Researcher: The target is RNA polymerase sigma-70 factor, Bacteroides expansion family 1, from Prevotellaceae.

Target sequence: MNTSFKQLYLQYYAPAKRFATLYVKRSDVAEDIVQDVFLKIYELQKNTSQCNFPMAYIMTSVKHGCISFLRGELLLTQFEGTYSEVERSEMQWMCHQLETWDLTTSLNEDAFSEIYKAIDALPTQCREIFIRSKIEGKKHAEIAQELNISINTIESQMSIAYRKLRKSLEHFLFLLLLFLP

Starting minibinder: MDKELQKLYKKLRPRVGPDIQMYTGDDDDGKKALKKILKKLKKIYKIAKEKYGEDNKFTKKVKFQIELVESFLN

Co-folded model of the target and the binder:
């Protein structure tokens, strides 16, 4: 397993898992979807010349896994009555939003670029703390030790980061869901 | 498919991703957590390989998880 694949996994596993969990609601299902996407990428890298795997490809693959799961659950509930009408309506709405979002995302690959630009535009301390917390998945206590700052400073800087990102990305606010708890 | 084997794998699988992300290469606790997961994955792989063969989709998933964990330990 080469360095390129390891870097891809470290960068995108947490965002992909968070995105999948938002729609499928179940952490175990989200984990399955994400692992299957990375297995596919790993096999493609082994069996072909090096392919470019941008975030859009990974997130589109995860989205398709979520749609497939939701469609399967909607079909099963028609025959088994497993979910309430409120739950079924929510799954139908989420599935429709994912299907509609796919068309918008294909036309707006720049939307992901806008998120990375907004993160890069954060003040240096804000950015370093936000990346360590939300991209690298580090606990605030660990970040406090690494940067030699208080936990109170980390919490205030995270609040500033969310406020600035919300303002910078107000037309792409749904993409912030990739980084929220 | 063996329900007991699937159940063990499903309990283990949610920990693989988070433990890799917490591991920085210098963290003894993170390294220890990954080694524990690796031992369990290898046991699951041995059973899966025996019952279903190396080309089975489940066996390949378990093998991928082993290779992934090993890559971050080495």
């Amino acid at each position: 397993m080469n360095t390129s694949f390891k870097q891809l996994y470290l960068q995108y596993y947490a965002p992909a898992k968070r995105f999948a969990t938002l729609y499928v609601k179940r952490s175990d299902v989200a984990e399955d979807i994400v692992q299957d996407v990375f297995l596919k990428i790993y096999e493609l890298q082994k069996n072909t010349s090096q392919c470019n795997f941008p975030m859009a490809y990974i997130m589109t693959s995860v989205k398709h896994g979520c749609i497939s799961f939701l469609r399967g659950e909607l079909l099963l509930t028609q025959f088994e009555g497993t979910y309430s009408e409120v739950e079924r309506s929510e799954m139908q709405w989420m599935c429709h939003q994912l299907e509609t979002w796919d068309l918008t995302t294909s036309l707006n690959e720049d939307a992901f670029s806008e998120i990375y630009k907004a993160i890069d535009a954060l003040p240096t301390q804000c950015r370093e703390i936000f990346i360590r917390s939300k991209i690298e998945g580090k606990k605030h206590a660990e970040i406090a030790q690494e940067l030699n700052i208080s936990i109170n400073t980390i919490e205030s800087q995270m609040s500033i980061a969310y406020r600035k990102l919300r303002k910078s990305l107000e037309h792409f606010l749904f993409l912030l869901l990739l980084f929220l708890p | 498919m063996d329900k007991e084997l699937q159940k063990l794998y499903k309990k283990l699988r949610p920990r693989v991703g988070p433990d890799i992300q917490m591991y920085t290469g210098d963290d003894d606790d993170g390294k220890k957590a990954l080694k524990k997961i690796l031992k369990k994955l290898k046991k699951i792989y041995k059973i899966a390989k025996e019952k279903y063969g190396e080309d089975n989709k489940f066996t390949k998933k378990v093998k991928f998880q082993i290779e992934l964990v090993e890559s971050f330990l080495n």

Modeller: All structures and binding effects here come from computation, not measurement.

Researcher: What does the binder substitution F64H do in the first round?

Modeller: It is predicted to impair binding severely. Phe64, on the binder's third helix, nestles among target Met1, Phe5, Phe38, Leu39 and Tyr42. With histidine, no reliable bound arrangement emerges, probably because a smaller, polar ring suits this hydrophobic pocket poorly. The starting design remains the baseline.

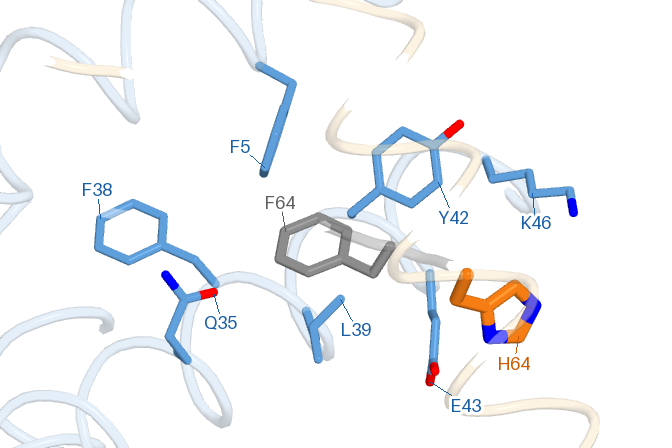
F64H is shown with the old side chain gray, the new one orange, and target residues, including Phe5, Phe38, Leu39 and Tyr42, blue. These views use one predicted model apiece and draw its polar contacts as dashes; some don't hold up in repeat predictions, and the text doesn't count them.

Researcher: And F72H, further along that helix?

Modeller: That is a predicted loss, so Phe72 stays. Phenylalanine lies against target Lys6, Tyr9 and Leu10, whereas histidine keeps only Lys6, suggesting that the nonpolar coverage matters. Binder Arg13 also loses its hydrogen bond to the backbone of target Asp28.

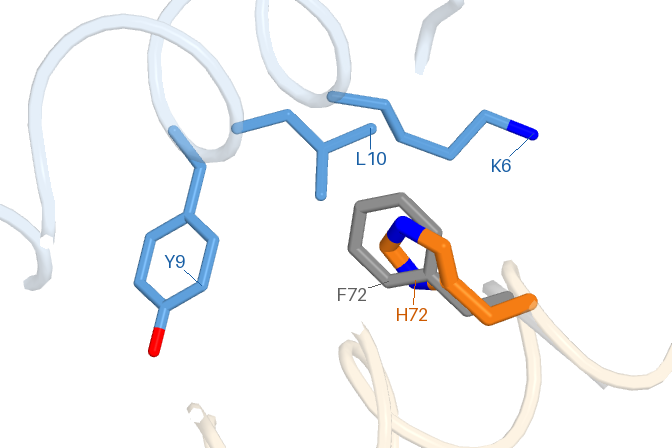
F72H is shown beside target Lys6, Tyr9 and Leu10.

Researcher: What about R13E with F64E?

Modeller: The pair is far inferior by the score and is dropped. Arg13, on the binder's first helix, forms a salt bridge with target Asp32, and the variant cannot be placed with confidence. Glutamate could be repelled there, and would be costly to bury at position 64, but the effects cannot be separated.

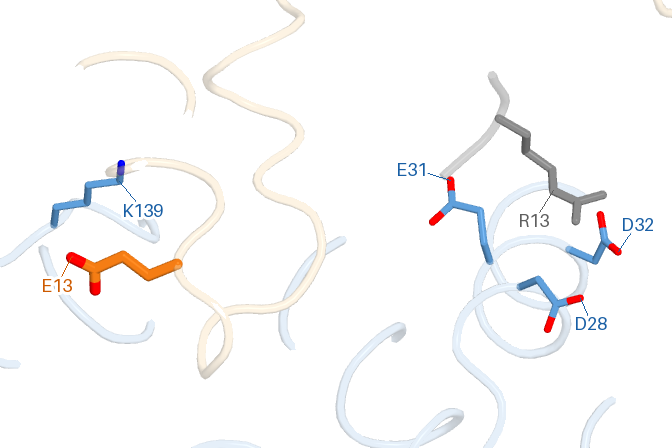
R13E is laid onto the baseline pose near target Asp28, Glu31 and Asp32.

Researcher: How does E67D fare?

Modeller: It is computed to be neutral, and Glu67 stays. This third-helix glutamate rests against target Tyr42 and hydrogen-bonds to it, while the shorter aspartate only grazes Tyr42 and Met1. That bond seems to contribute little.

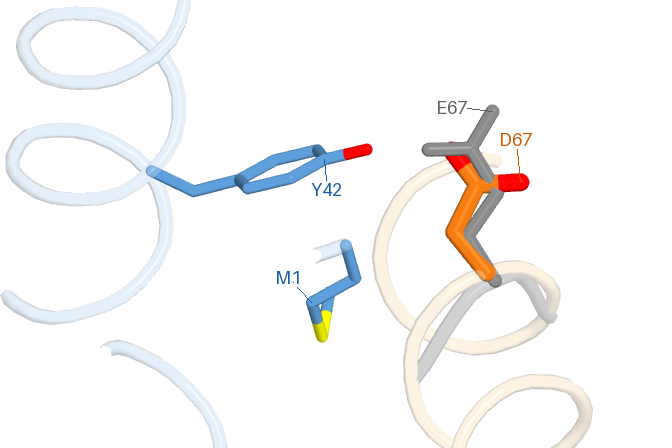
E67D appears with target Met1 and Tyr42.

Researcher: What happens with Q21Y, on the first helix?

Modeller: Predicted binding is about the same, so the baseline holds. Glutamine contacts target Tyr13, and tyrosine meets Leu10 and Ala14 instead, apparently an even trade.

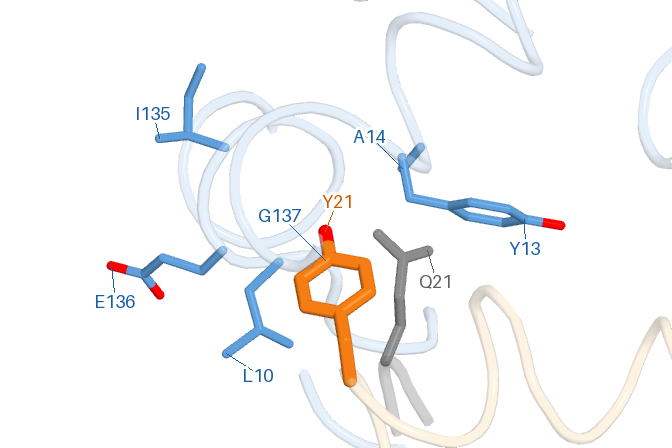
Q21Y is shown with target residues including Leu10, Tyr13 and Ala14.

Researcher: And G17I together with F64Y?

Modeller: The predicted effect is strongly negative, and neither is kept. Gly17, on the first helix, only brushes the target, while Phe64 fills the pocket; the variant has no dependable pose. Tyrosine's hydroxyl may be hard to bury, though the branched isoleucine could also interfere.

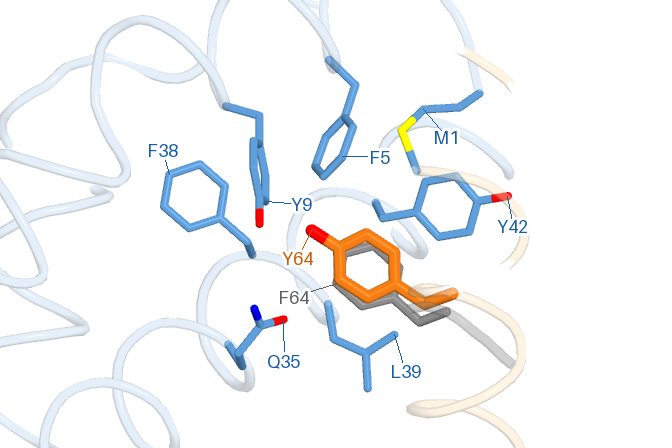
F64Y is drawn among target residues including Phe5, Phe38, Leu39 and Tyr42.

Researcher: What does I20V do?

Modeller: It is level by the score and is not adopted. Ile20, on the first helix, skims target Tyr9 and Leu10, and valine makes no lasting contact. Salt bridges appear from binder Lys10 to target Asp32 and from binder Arg13 to Glu31, without net benefit.

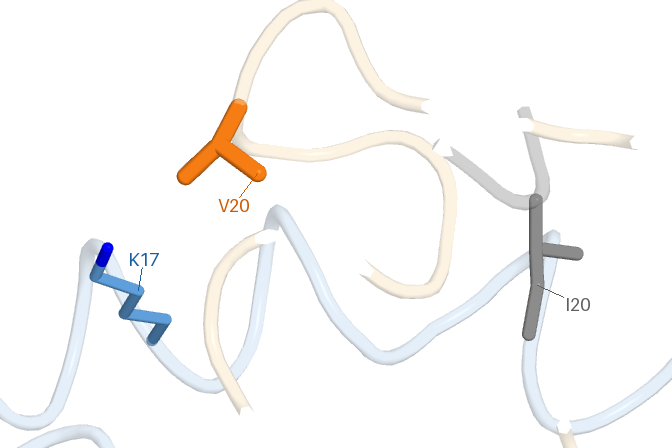
I20V is shown near target Lys17, with the old binder laid onto the new pose.

Researcher: How about L68Y, on the third helix?

Modeller: It is computed to be unfavorable, so Leu68 remains. Both side chains touch target Met1 and Tyr9. Although polar contacts form elsewhere, binder Ser71 loses target Met1 and binder Arg13 its bond to Asp28. The bulkier ring may disturb the fit.

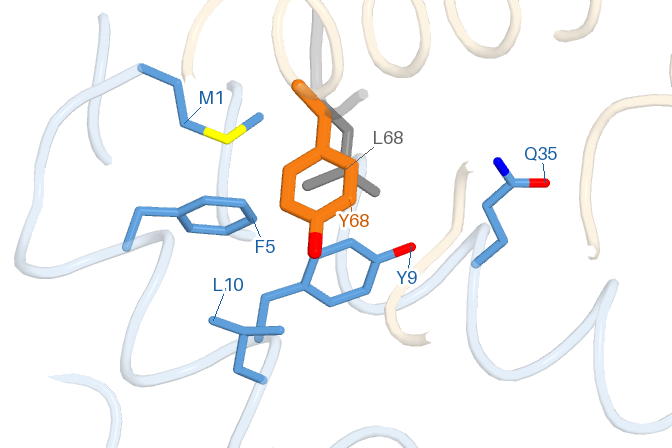
L68Y appears with target residues including Met1, Phe5 and Tyr9.

Researcher: What comes of Q21L plus K61R?

Modeller: There is no appreciable predicted change, and the baseline stands. Leucine preserves glutamine's contact with target Tyr13. On the third helix, Lys61 pairs with target Asp36, and arginine reaches Asp32 as well, so an added salt bridge is no guarantee of progress.

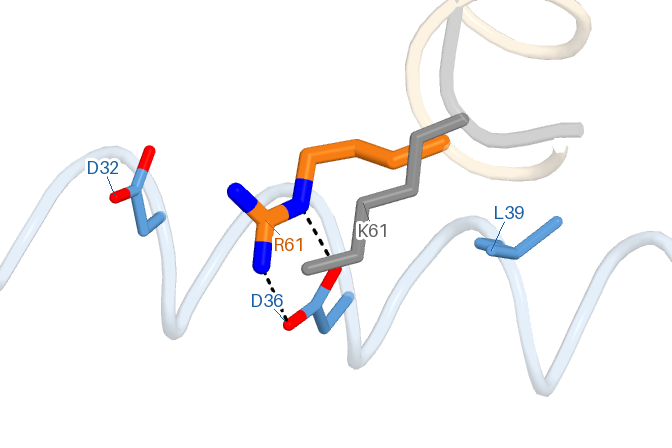
K61R is shown with target Asp32, Asp36 and Leu39.

Researcher: And F64K with S71Y?

Modeller: They bring a large predicted loss and are discarded. Binder Ser71 sits against target Met1 and Lys6, near the Phe64 pocket, but the variant finds no convincing placement. Burying lysine's charge is a plausible cause, and crowding by tyrosine may add to it.

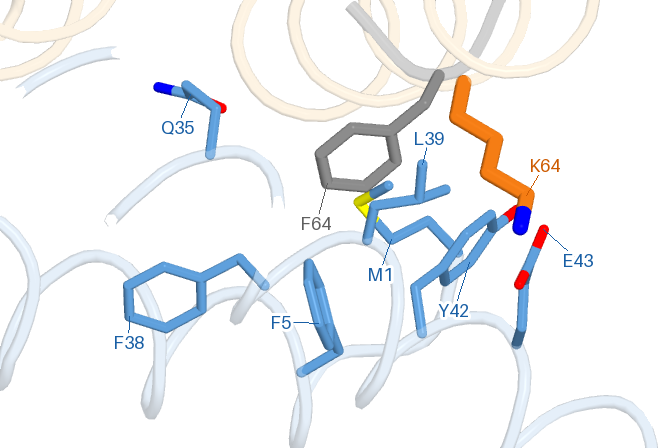
F64K is overlaid on the baseline pose among target residues including Phe5, Phe38, Leu39 and Tyr42.

Researcher: What about K60R with K61R?

Modeller: This pair is predicted to improve binding and becomes the baseline. Lys60 scarcely reaches target Glu43, whereas Arg60 forms a salt bridge with it and leans on Leu39. Arg61 keeps the bridge to target Asp36, adds one to Asp32 and touches Gln35, though binder Gln65 loses its hydrogen bond there. Arginine's reach and broad charged group probably suit this acidic helix. K61R made no difference alongside Q21L, which hints at a role for Arg60, but neither arginine is tested alone.

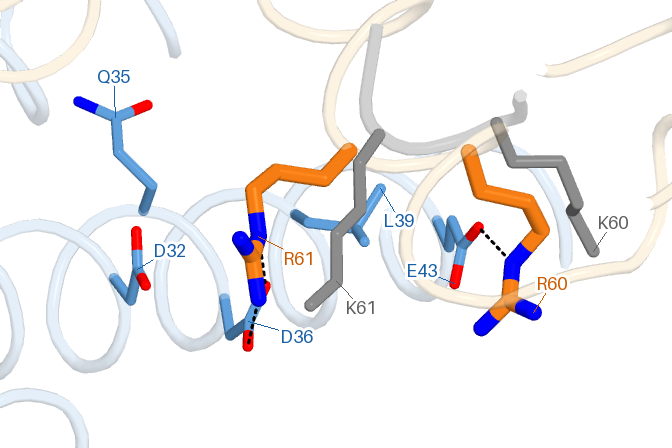
K60R and K61R are shown with target Asp32, Gln35, Asp36, Leu39 and Glu43.

Researcher: How do K57E and F64L compare with that baseline?

Modeller: They are far inferior by the score, and both are rejected. Binder Lys57 touches target Asp36, while glutamate has no stable partner. Leucine keeps target Leu39 and Tyr42 and adds Glu43, but gives up Met1, Phe5 and Phe38, and the binder shifts. An underfilled pocket and charge repulsion could both contribute.

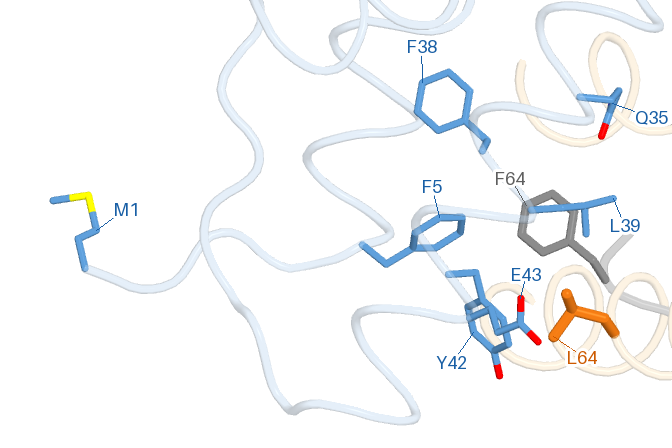
F64L appears among target residues including Met1, Phe5, Phe38, Leu39 and Tyr42.

Researcher: What does G17Y do?

Modeller: It gives a predicted gain and joins the baseline. Glycine hardly meets target Tyr9, Tyr13 and Glu31. Tyrosine spreads across target Tyr9, Leu10, Tyr13 and Ala14 and hydrogen-bonds to the Leu10 backbone, while polar contacts rearrange elsewhere. The ring likely covers a nonpolar patch that glycine leaves open. Because G17I came with F64Y, that round cannot tell us whether isoleucine would serve.

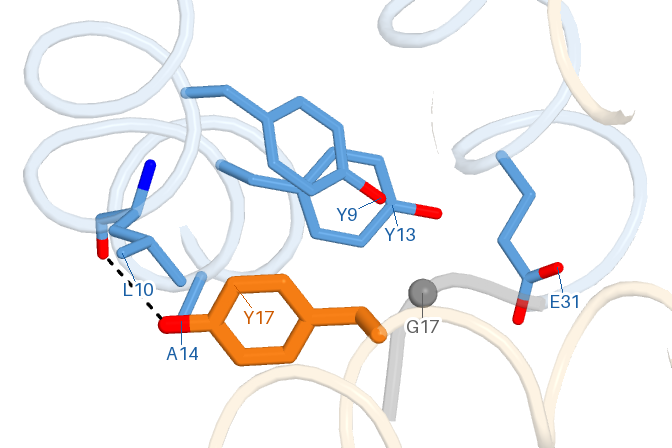
G17Y is shown with target Tyr9, Leu10, Tyr13, Ala14 and Glu31.

Researcher: And I37N, on the second helix?

Modeller: The predicted effect is negligible, so Ile37 stays. Neither side chain holds a contact with the target, which probably explains it.

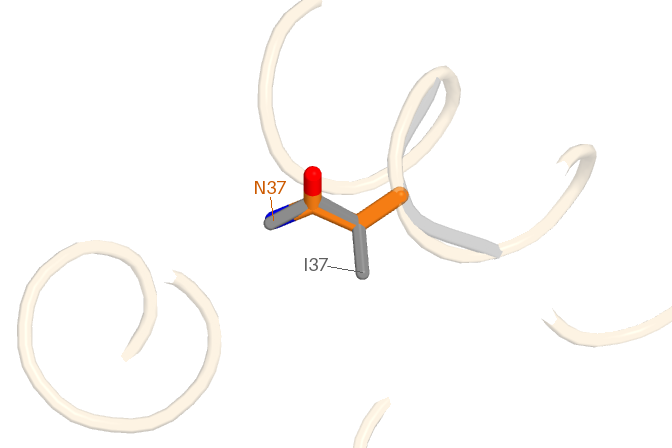
I37N is shown with no target residue close enough to draw.

Researcher: What happens with Y9N and R61Q?

Modeller: Together they are computed to be unfavorable and are not kept. The binder's Tyr9, on the first helix, hydrogen-bonds to target Gln35, and asparagine does not. Gln61 touches target Leu39 but lacks arginine's salt bridges to Asp32 and Asp36. Binder Arg13 sheds polar contacts too, so a thinner polar network may be responsible, with neither substitution singled out.

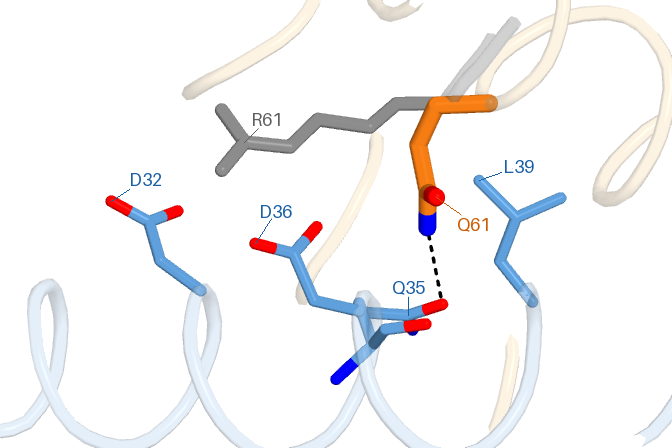
R61Q appears with target Asp32, Gln35, Asp36 and Leu39.

Researcher: How about Q65A with L68F?

Modeller: They are predicted to impair binding greatly, so the baseline holds. Alanine removes Gln65's faint contact with target Gln35. Phenylalanine retains leucine's partners, target Met1 and Tyr9, yet binder Tyr17 loses its hold on Leu10 and Ala14. As with L68Y, a ring may be too bulky, although Q65A could share the blame.

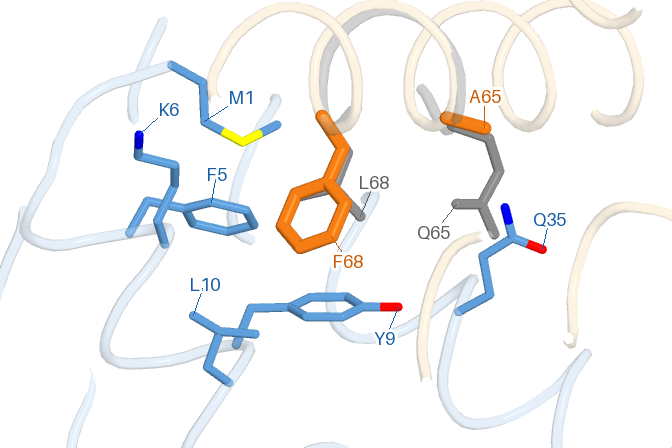
L68F and Q65A are drawn with target residues including Met1, Tyr9 and Gln35.

Researcher: What is the effect of F72L?

Modeller: It is a large predicted loss, and Phe72 is retained. Both side chains contact target Lys6 and Leu10, so their partners alone do not explain it. However, binder Tyr17 again parts from target Leu10 and Ala14. Given the histidine result, a large nonpolar ring may be needed to seat this end of the interface.

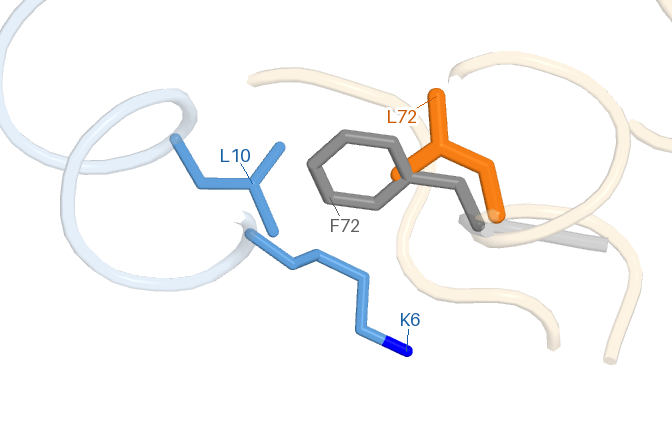
F72L is shown beside target Lys6 and Leu10, with the old binder laid onto the new pose.

Researcher: And Q21R?

Modeller: It roughly ties by the score, leaving the baseline unchanged. Gln21 now only skirts target Leu10, and arginine hydrogen-bonds to that residue's backbone to no evident advantage. As with tyrosine and leucine, the position seems tolerant.

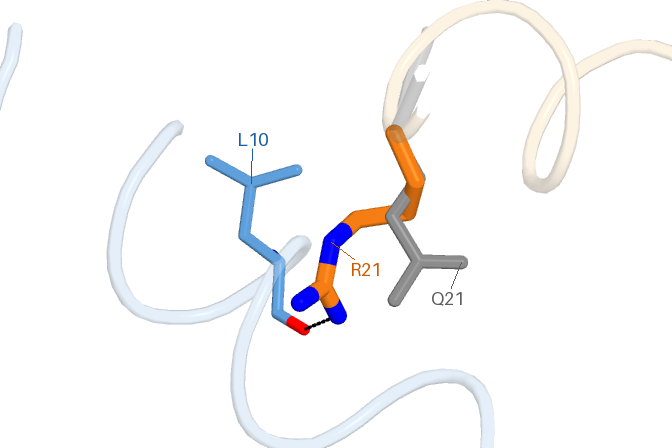
Q21R appears next to target Leu10.

Researcher: Which design is best overall?

Modeller: The one carrying G17Y, K60R and K61R. It is far superior to the start by the score, and its interface is predicted with confidence.

Its sequence is: MDKELQKLYKKLRPRVYPDIQMYTGDDDDGKKALKKILKKLKKIYKIAKEKYGEDNKFTRRVKFQIELVESFLN

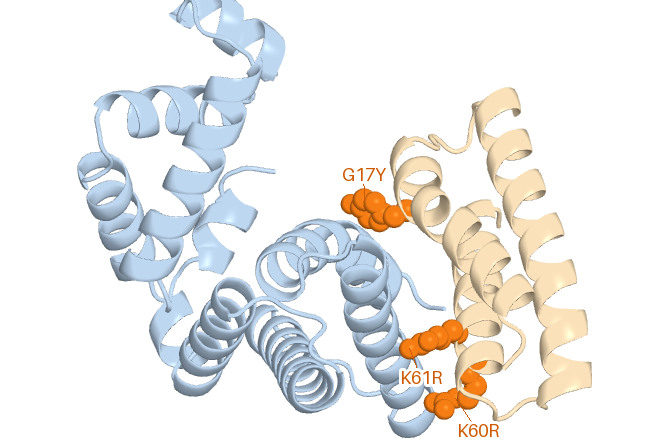
The whole final complex shows the target in pale blue, the binder in pale orange, and the G17Y, K60R and K61R side chains as orange spheres.

Researcher: What does this target want from a binder?

Modeller: The predictions favor a closely fitted hydrophobic core. Binder Phe64 occupies the pocket of target Met1, Phe5, Phe38, Leu39 and Tyr42. Beside it, they favor leucine at binder position 68, phenylalanine at 72, and tyrosine at 17 to cover target Tyr9, Leu10, Tyr13 and Ala14.

They also favor positive charge facing the target's acidic helix. Binder Lys10, Arg13, Lys57, Arg60 and Arg61 form salt bridges along target Glu31, Asp32, Asp36 and Glu43, while binder Tyr9 hydrogen-bonds to Gln35. Binder positions 20, 21, 37 and 67 tolerate the substitutions tried.

The predictions argue against replacing Phe64, although only histidine is tested alone there, and against shrinking Phe72 or putting a ring at 68. Removing or reversing the positive charges also looks unwise, though that evidence comes entirely from paired substitutions.